Interviewer: A tryptophan in a loop stands out at this site on prepilin peptidase-dependent protein A from Gammaproteobacteria. The binder is a nanobody, numbered sequentially rather than by an antibody scheme.

The target sequence is: MQSFFAYLAGKAIFRRRARANRRGILDAMNREHGYTLMETLVTLTLMMILSVGGLYGWQRWQQQQRLWQTAVQVRDFLLFLRDDANAYNRDRVLRVGQDEVGWCLSAEGEGPDCASGTSFTLRPRWPGITLAGVTPGLGFYGLRSTAWAGNLRLQSAAGSWSIVISHWGRIRLCRSDSAGGCQ

The starting design is: EVQLQASGGGFVQPGGSLRLSCAASGSTSSIYNIGWFRQAPGKEREFVSAINTFNPRISYYADSVKGRFTISRDNSKNTVYLQMNSLRAEDTATYYCAPQSDGSYEYDYDYWGQGTQVTVSS

The two are predicted to dock like this:
């Protein structure tokens, strides 16, 4: 079986050998000195611009992914709280805590305890993501499997996400727009 | 369309009690929760308490009022009550009630009325 790369490599080698017998290398060397220096400067400038643009684009992509992953983390935490409240017929009311490290979400005990480290406490994995709003009283109530409807809004330099809870406990991720932009 | 009217404020000495009422008129079927908020002069609005309209045993309190205030609902009168006990000078504010409707999942400040003044001083 003939590989596609062997075919292209054969064509590229053939073209290189044909040009090696001509003065193509000498023609490149015979360029005007001003044009050669200017071409070198343009090439270095383009390489610098592309490198900076590439790093900037990667940083923006990474910030968007961190925000998305945090929104998914919060949704999954809320799904866990809903399942726990229903399974054990108990209340899981969300509380927002703040310490020197940042914000946390807690659904255990009377007060927020960002240092507890239990599965009923969530910390964001990434800095630079803020909790812009949380509906007071948001949570899941085991009796009759009700939820306190509301939302959590996450913000960063990359944009914002809302995690929306319906009265019947459906949890959706919505981009910052309000209307039907939810999945 | 729903309208909420807060009443029952007044002047009271520290350690005293007051009961605020939030009467709902119009269609309440799309309201999930009714919340109490307060605003002292020169301060931001502060959440006080809220109660679920479908299950009145489901309620929530701000930490500053937990244990002193009790929220309840009378379904026959479509009225939410806030019983305020052990009042302190820092509880002095205008108290508002607001609905949390189905469309926004946030408390709708557009339905805020004039509120009711609670003043706690000796």

How does the binder meet that tryptophan?

Designer: All structures and binding effects here are predictions, so they may be mistaken. The binder surrounds target Trp148 with Asn33, Ala50, Ile58 and Tyr60, while its CDR3 loop reaches toward target Ala149 and Val164.

Interviewer: Start with Glu106Asn in CDR3. The glutamate forms a salt bridge with target Arg153.

Designer: The predicted effect is neutral, so Glu106 stays. Asn106 hydrogen-bonds to target Thr135, and binder Tyr105 to target Arg172, which may offset the lost charge pair.

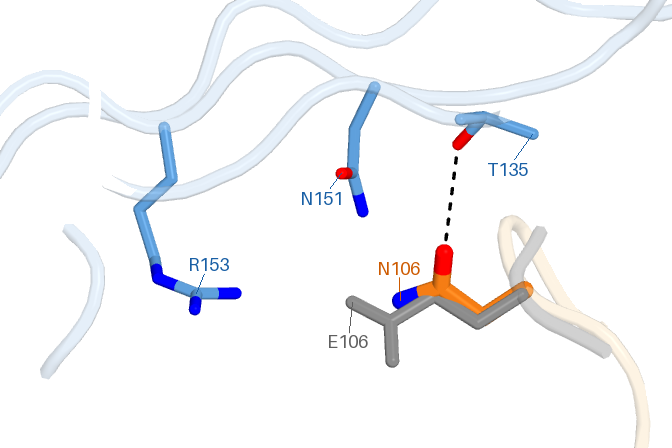
Glu106Asn near target Thr135, Asn151 and Arg153, with the old side chain gray, the new one orange and target residues blue. Each close-up shows one of several predicted models, with close polar atoms joined by dashes; some don't hold up in repeat predictions, and the text doesn't count them.

Interviewer: What about Phe54Arg? That CDR2 ring rests against target His167.

Designer: It is predicted to diminish binding sharply. No reliable pose emerges, so I can only infer that a flexible, charged chain replaces the ring poorly.

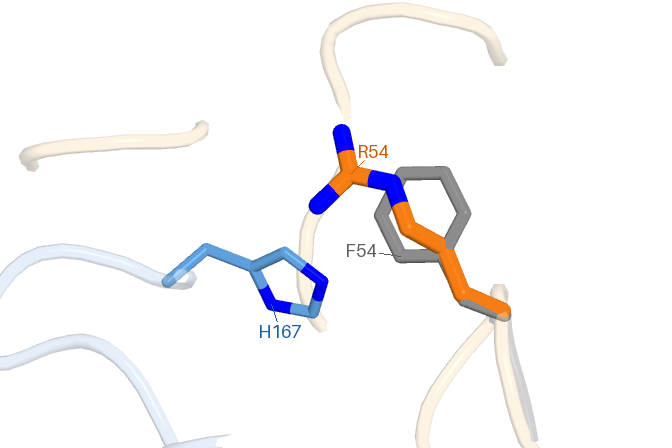
Phe54Arg, overlaid on the earlier pose, beside target His167.

Interviewer: And Gln100Trp, where the CDR3 glutamine hydrogen-bonds to the backbone of target Ala149?

Designer: By the model, the mutant is about as likely to bind, and Gln100 remains. The tryptophan lies against target Thr135, perhaps trading a hydrogen bond for packing of similar worth.

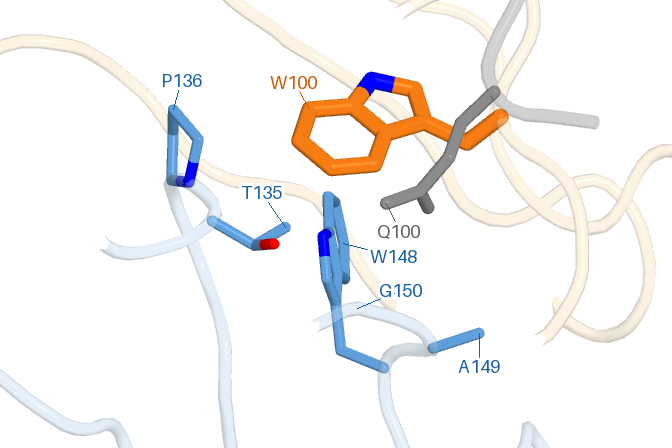
Gln100Trp among target Thr135, Trp148 and Ala149.

Interviewer: Asn33 in CDR1 contacts target Trp148. What does Asn33Gln do?

Designer: It is computed to be favorable and becomes the working design. Gln33 still meets Trp148, and binder Ile58 gains target Thr146, though binder Lys66 loses its salt bridge to target Glu110. The longer amide may seat the binder better around the tryptophan.

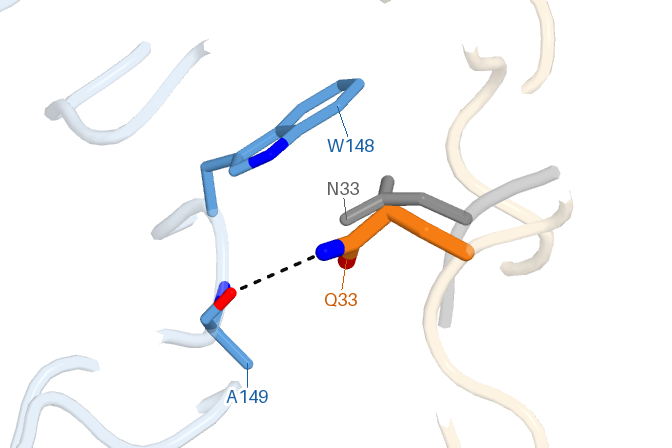
Asn33Gln beside target Trp148 and Ala149.

Interviewer: How does Phe54Asn fare, again replacing the ring on target His167?

Designer: The predicted effect is strongly negative. Asn54 finds no lasting contact, and CDR3 adjusts around target Ala149 and Asn151. Since both a long charged residue and a small polar one fare badly, His167 probably favors a flat, nonpolar partner.

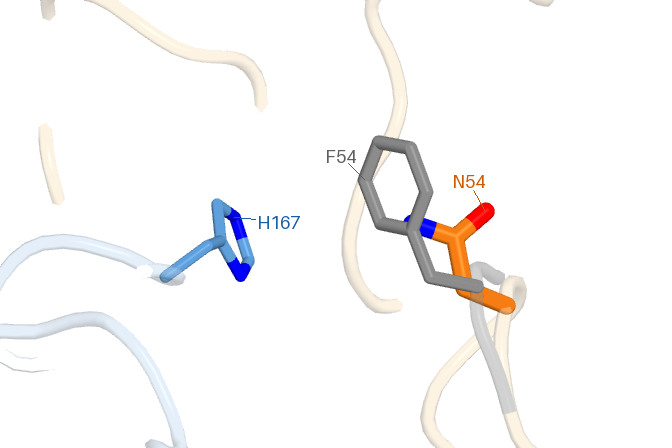
Phe54Asn near target His167.

Interviewer: Take Ile51Phe + Ile58Phe in CDR2. Ile51 grazes target Trp148, while Ile58 fits against target Tyr141, Thr146 and Trp148.

Designer: The pair is computed to be unfavorable. Phe51 remains peripheral, and Phe58 keeps the aromatic neighbors but loses Thr146. Binder Gln33 gains a hydrogen bond to Trp148, while binder Tyr32 leaves target Ala149. The rings may fit less well, but either substitution could be responsible.

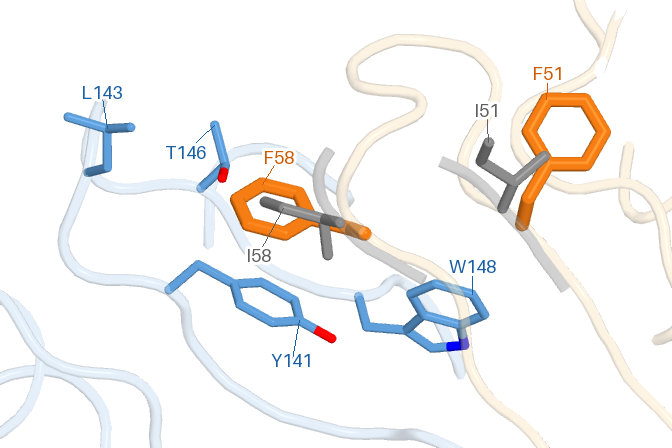
Ile51Phe + Ile58Phe with target Tyr141, Thr146 and Trp148.

Interviewer: In CDR3, Tyr105 covers target Ala149, Gly150, Val164 and Ser166, and Asp110 has no stable contact. What about Tyr105Phe + Asp110Glu?

Designer: Predicted binding is essentially unchanged, and neither is kept. Phe105 moves against target Asn151, with backbone hydrogen bonds to it and to target Thr135, while binder Glu110 stays unengaged. The loop seems to have alternative placements of similar value.

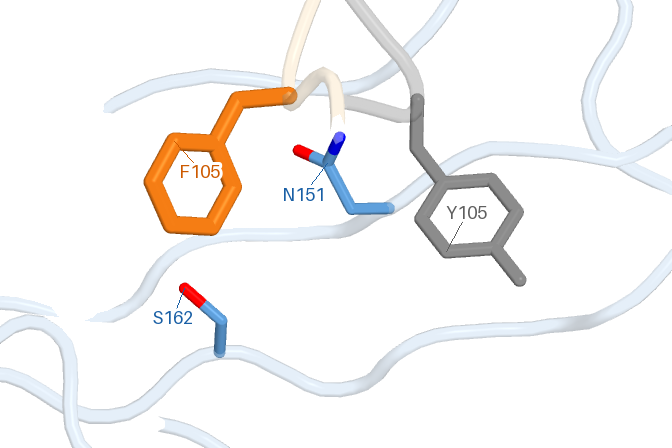
Tyr105Phe near target Asn151 and Ser162, with the old binder overlaid on the new pose.

Interviewer: Next door, Ser104 only brushes target Asn151. What happens with Ser104Gly?

Designer: This is predicted to boost binding, and it joins Gln33 in the working design. Gly104 makes no persistent contact itself, but binder Tyr107 takes over target Ala149, Gly150 and Val164 from Tyr105. Glycine allows backbone angles that serine resists, which plausibly lets the loop settle differently.

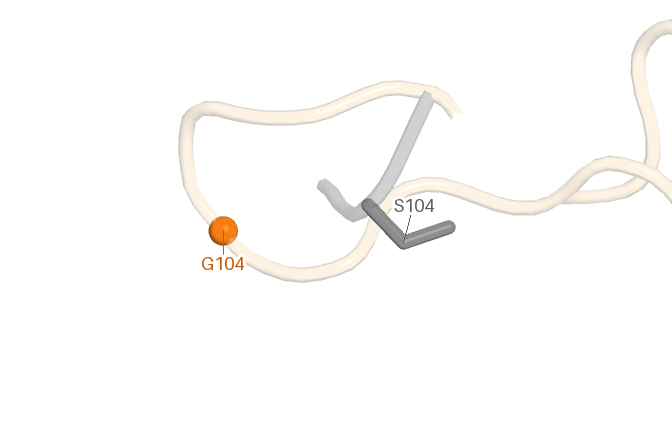
Ser104Gly, with the old binder overlaid on the new pose and no target residue close enough to draw.

Interviewer: Consider Tyr32Ser + Gln100Asn. Tyr32 in CDR1 leans on target Ala149 and His167, and Gln100 bonds to the Ala149 backbone.

Designer: The predicted effect is roughly nil, so the working design stands. Both shorter residues touch only lightly, the binder shifts, and its Tyr107 leaves its patch. New hydrogen bonds, from binder Gln33 to Ala149 and binder Asp102 to His167, may compensate.

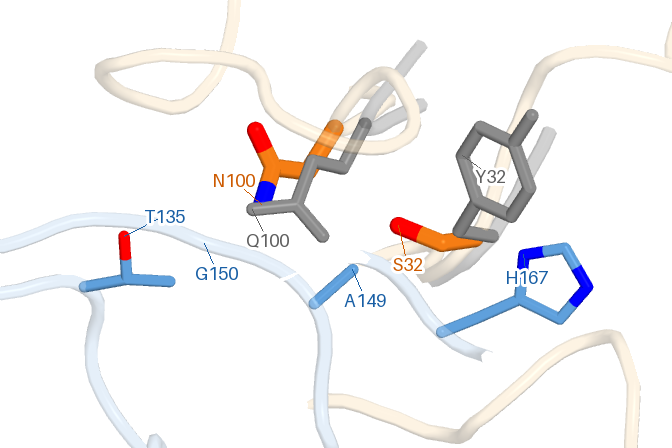
Tyr32Ser + Gln100Asn near target Thr135, Ala149 and His167.

Interviewer: And Tyr109Pro? This CDR3 tyrosine just skims target Thr135, Pro136 and Trp148.

Designer: The mutant is far less likely to bind, by the model, and has no dependable pose. Such light contacts hardly explain that. Proline restricts the backbone and removes its hydrogen-bond donor, so it may distort CDR3.

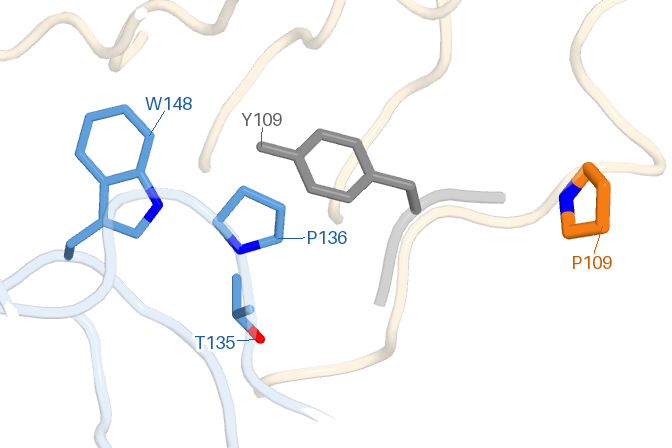
Tyr109Pro, overlaid on the earlier pose, near target Thr135, Pro136 and Trp148.

Interviewer: What does Ile58Glu do, where the isoleucine nestles against target Tyr141, Thr146 and Trp148?

Designer: It is computed to be highly unfavorable. Glu58 retains only Tyr141, and the binder moves. Its Gln33 gains target Ala149, but its Gln100 and Tyr107 lose that residue. A carboxylate is costly to strip of water and probably suits this aromatic patch poorly.

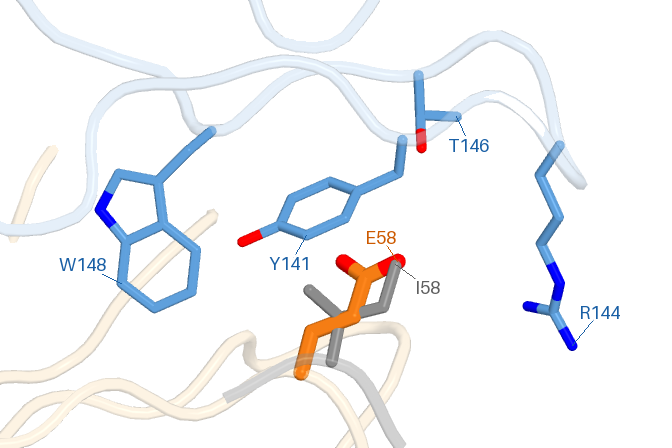
Ile58Glu among target Tyr141, Arg144, Thr146 and Trp148.

Interviewer: How about Ile51Leu + Tyr109Pro? Both original residues lie at the fringe of target Trp148.

Designer: Together they are predicted to diminish binding greatly, with no trustworthy pose. The proline does that alone, so we learn little about the leucine.

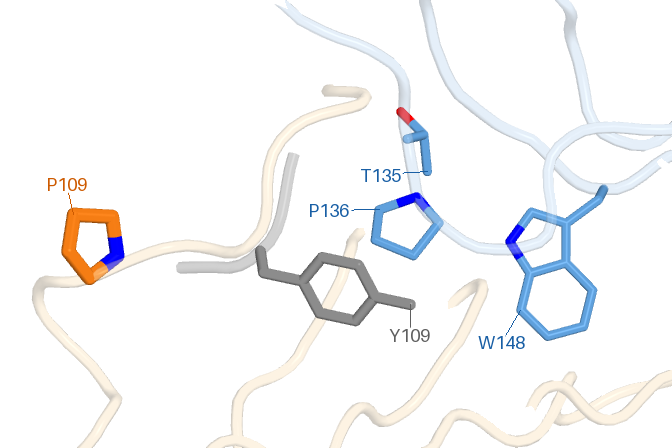
Tyr109Pro from the paired mutant, overlaid on the earlier pose, near target Thr135, Pro136 and Trp148.

Interviewer: Ser59 in CDR2 also makes only glancing contact with target Trp148. What about Ser59Arg?

Designer: The predicted effect is large and negative. Arg59 touches no more than serine does, but the pose changes: binder Asn52 comes off Trp148, and Tyr107 off target Ala149 and Gly150. Added bulk or charge may disturb the fit, though the arginine's own contacts don't show how.

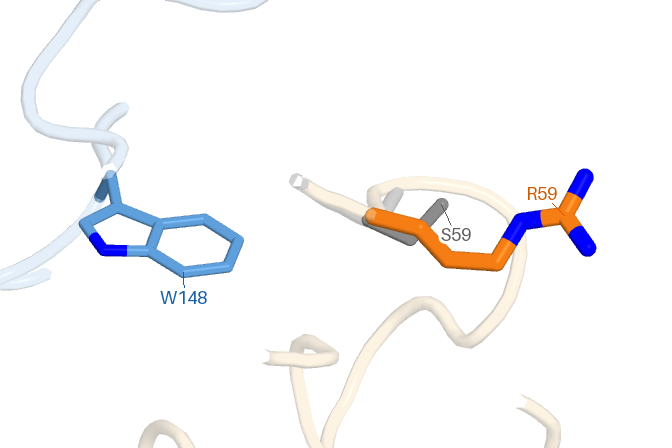
Ser59Arg beside target Trp148.

Interviewer: Now Ile51Tyr + Asn55Glu, both in CDR2. Ile51 is marginally in touch with target Trp148, and Asn55 with target Thr146.

Designer: By the model, this mutant is much less likely to bind. Glu55 reaches target Arg144, while Tyr51 stays marginal. The binder repositions, gaining hydrogen bonds but losing Ile58's contact with Thr146 and those of Tyr32 and Tyr107 with target Ala149. That lost packing may outweigh the gains, though I can't separate the substitutions.

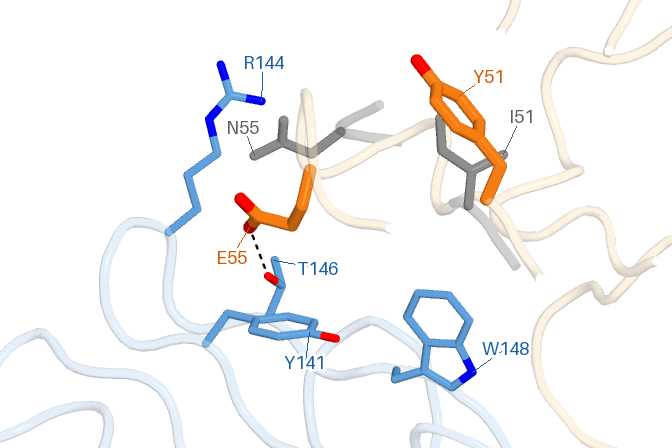
Ile51Tyr + Asn55Glu with target Tyr141, Arg144, Thr146 and Trp148.

Interviewer: What of Tyr32Leu + Tyr105Leu? Tyr32 rests on target Ala149 and His167, while Tyr105 now only grazes target Val164, Cys174, Gly180 and Cys182.

Designer: That combination is computed to be very unfavorable. Leu32 scarcely reaches its neighbors. Leu105 settles on Val164 and target Asn151, bonding to the latter through its backbone, and binder Tyr107 loses its patch. The leucines may cover too little to repay that loss, but their separate roles are unclear.

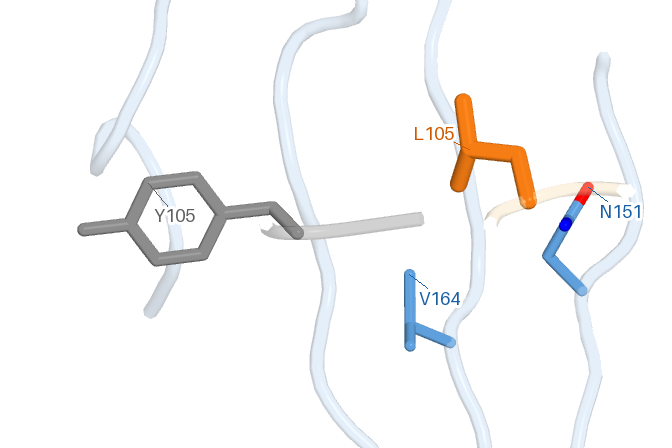
Tyr105Leu near target Asn151 and Val164, with the old binder overlaid on the new pose.

Interviewer: And Tyr32Ser + Tyr105Trp, replacing the same tyrosines with the same contacts?

Designer: The predicted effect is positive, and both enter the working design. Ser32 touches little, but Trp105 spreads across target Ser162, Val164, Cys174, Asp177, Ser178 and Ala179. Binder Gln33, Asp102 and Gly103 gain hydrogen bonds to target Ala149, His167 and Arg172, respectively, while Gln100 loses its bond and Tyr107 leaves Ala149 and Gly150. The broad indole plausibly helps by bridging strand and loop, but neither substitution appears alone.

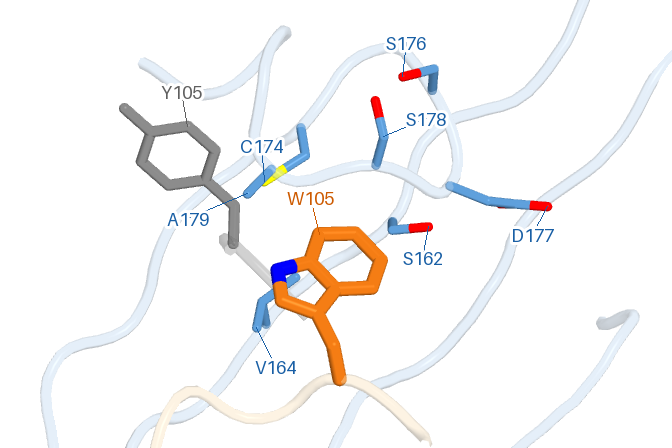
Tyr105Trp against target Ser162, Val164, Cys174 and Ser176 through Ala179, with the old binder overlaid on the new pose.

Interviewer: Consider Ser32Phe + Arg57Gly. Ser32 brushes target Ala149 and His167, and Arg57 in CDR2 lies against target Arg144 despite their like charges.

Designer: They are predicted to diminish binding severely. Phe32 meets His167, but Gly57 loses touch with the target. Binder Asp102 rearranges its bonds to His167, Gly103 loses target Arg172, and Trp105 loses target Cys174. The ring may displace CDR3, or the glycine may loosen CDR2, or both.

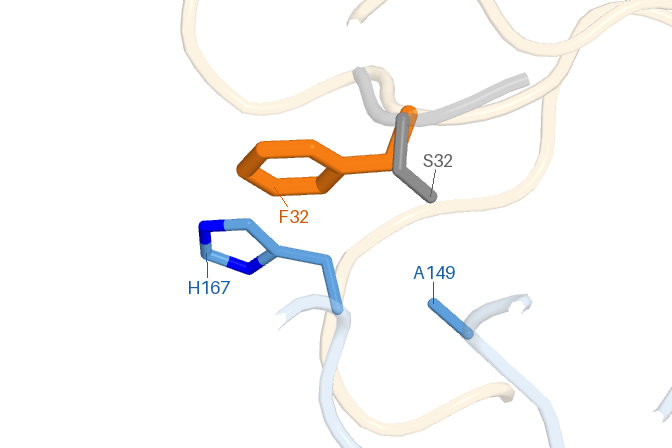
Ser32Phe beside target Ala149 and His167.

Interviewer: Which design comes out best overall?

Designer: The one carrying Tyr32Ser + Asn33Gln + Ser104Gly + Tyr105Trp. It has a confidently modelled interface and is computed to be far more favorable than the start.

Its sequence is: EVQLQASGGGFVQPGGSLRLSCAASGSTSSISQIGWFRQAPGKEREFVSAINTFNPRISYYADSVKGRFTISRDNSKNTVYLQMNSLRAEDTATYYCAPQSDGGWEYDYDYWGQGTQVTVSS

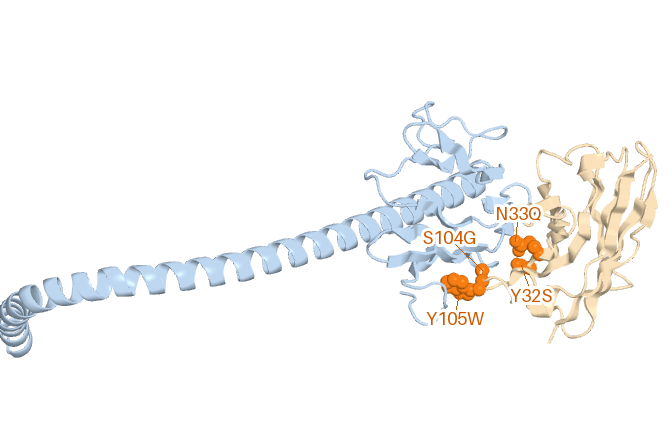
The final complex, with the target pale blue, the binder pale orange and side chains that differ from the start as orange spheres.

Interviewer: What does this target want from a binder?

Designer: The predictions favor a close, uncharged surround for target Trp148, supplied by Gln33, Ala50, Asn52, Ile58 and Tyr60, with a branched hydrophobic side chain at 58. They favor an aromatic ring at binder position 54 against target His167. In CDR3, they favor glycine at 104 and, together with serine at 32, tryptophan at 105 over target Val164 and Cys174. Salt bridges join binder Asp63 to target Arg95 and binder Glu106 to target Arg153, though the latter looks replaceable, as does Gln100.

They disfavor arginine or asparagine at binder position 54, glutamate at 58, arginine at 59 and proline at 109. Aromatics at 51 and glycine at 57 are suspect only as parts of pairs. Even a residue that hardly touches this target deserves care, since changing it can move the modelled contacts of its neighbors.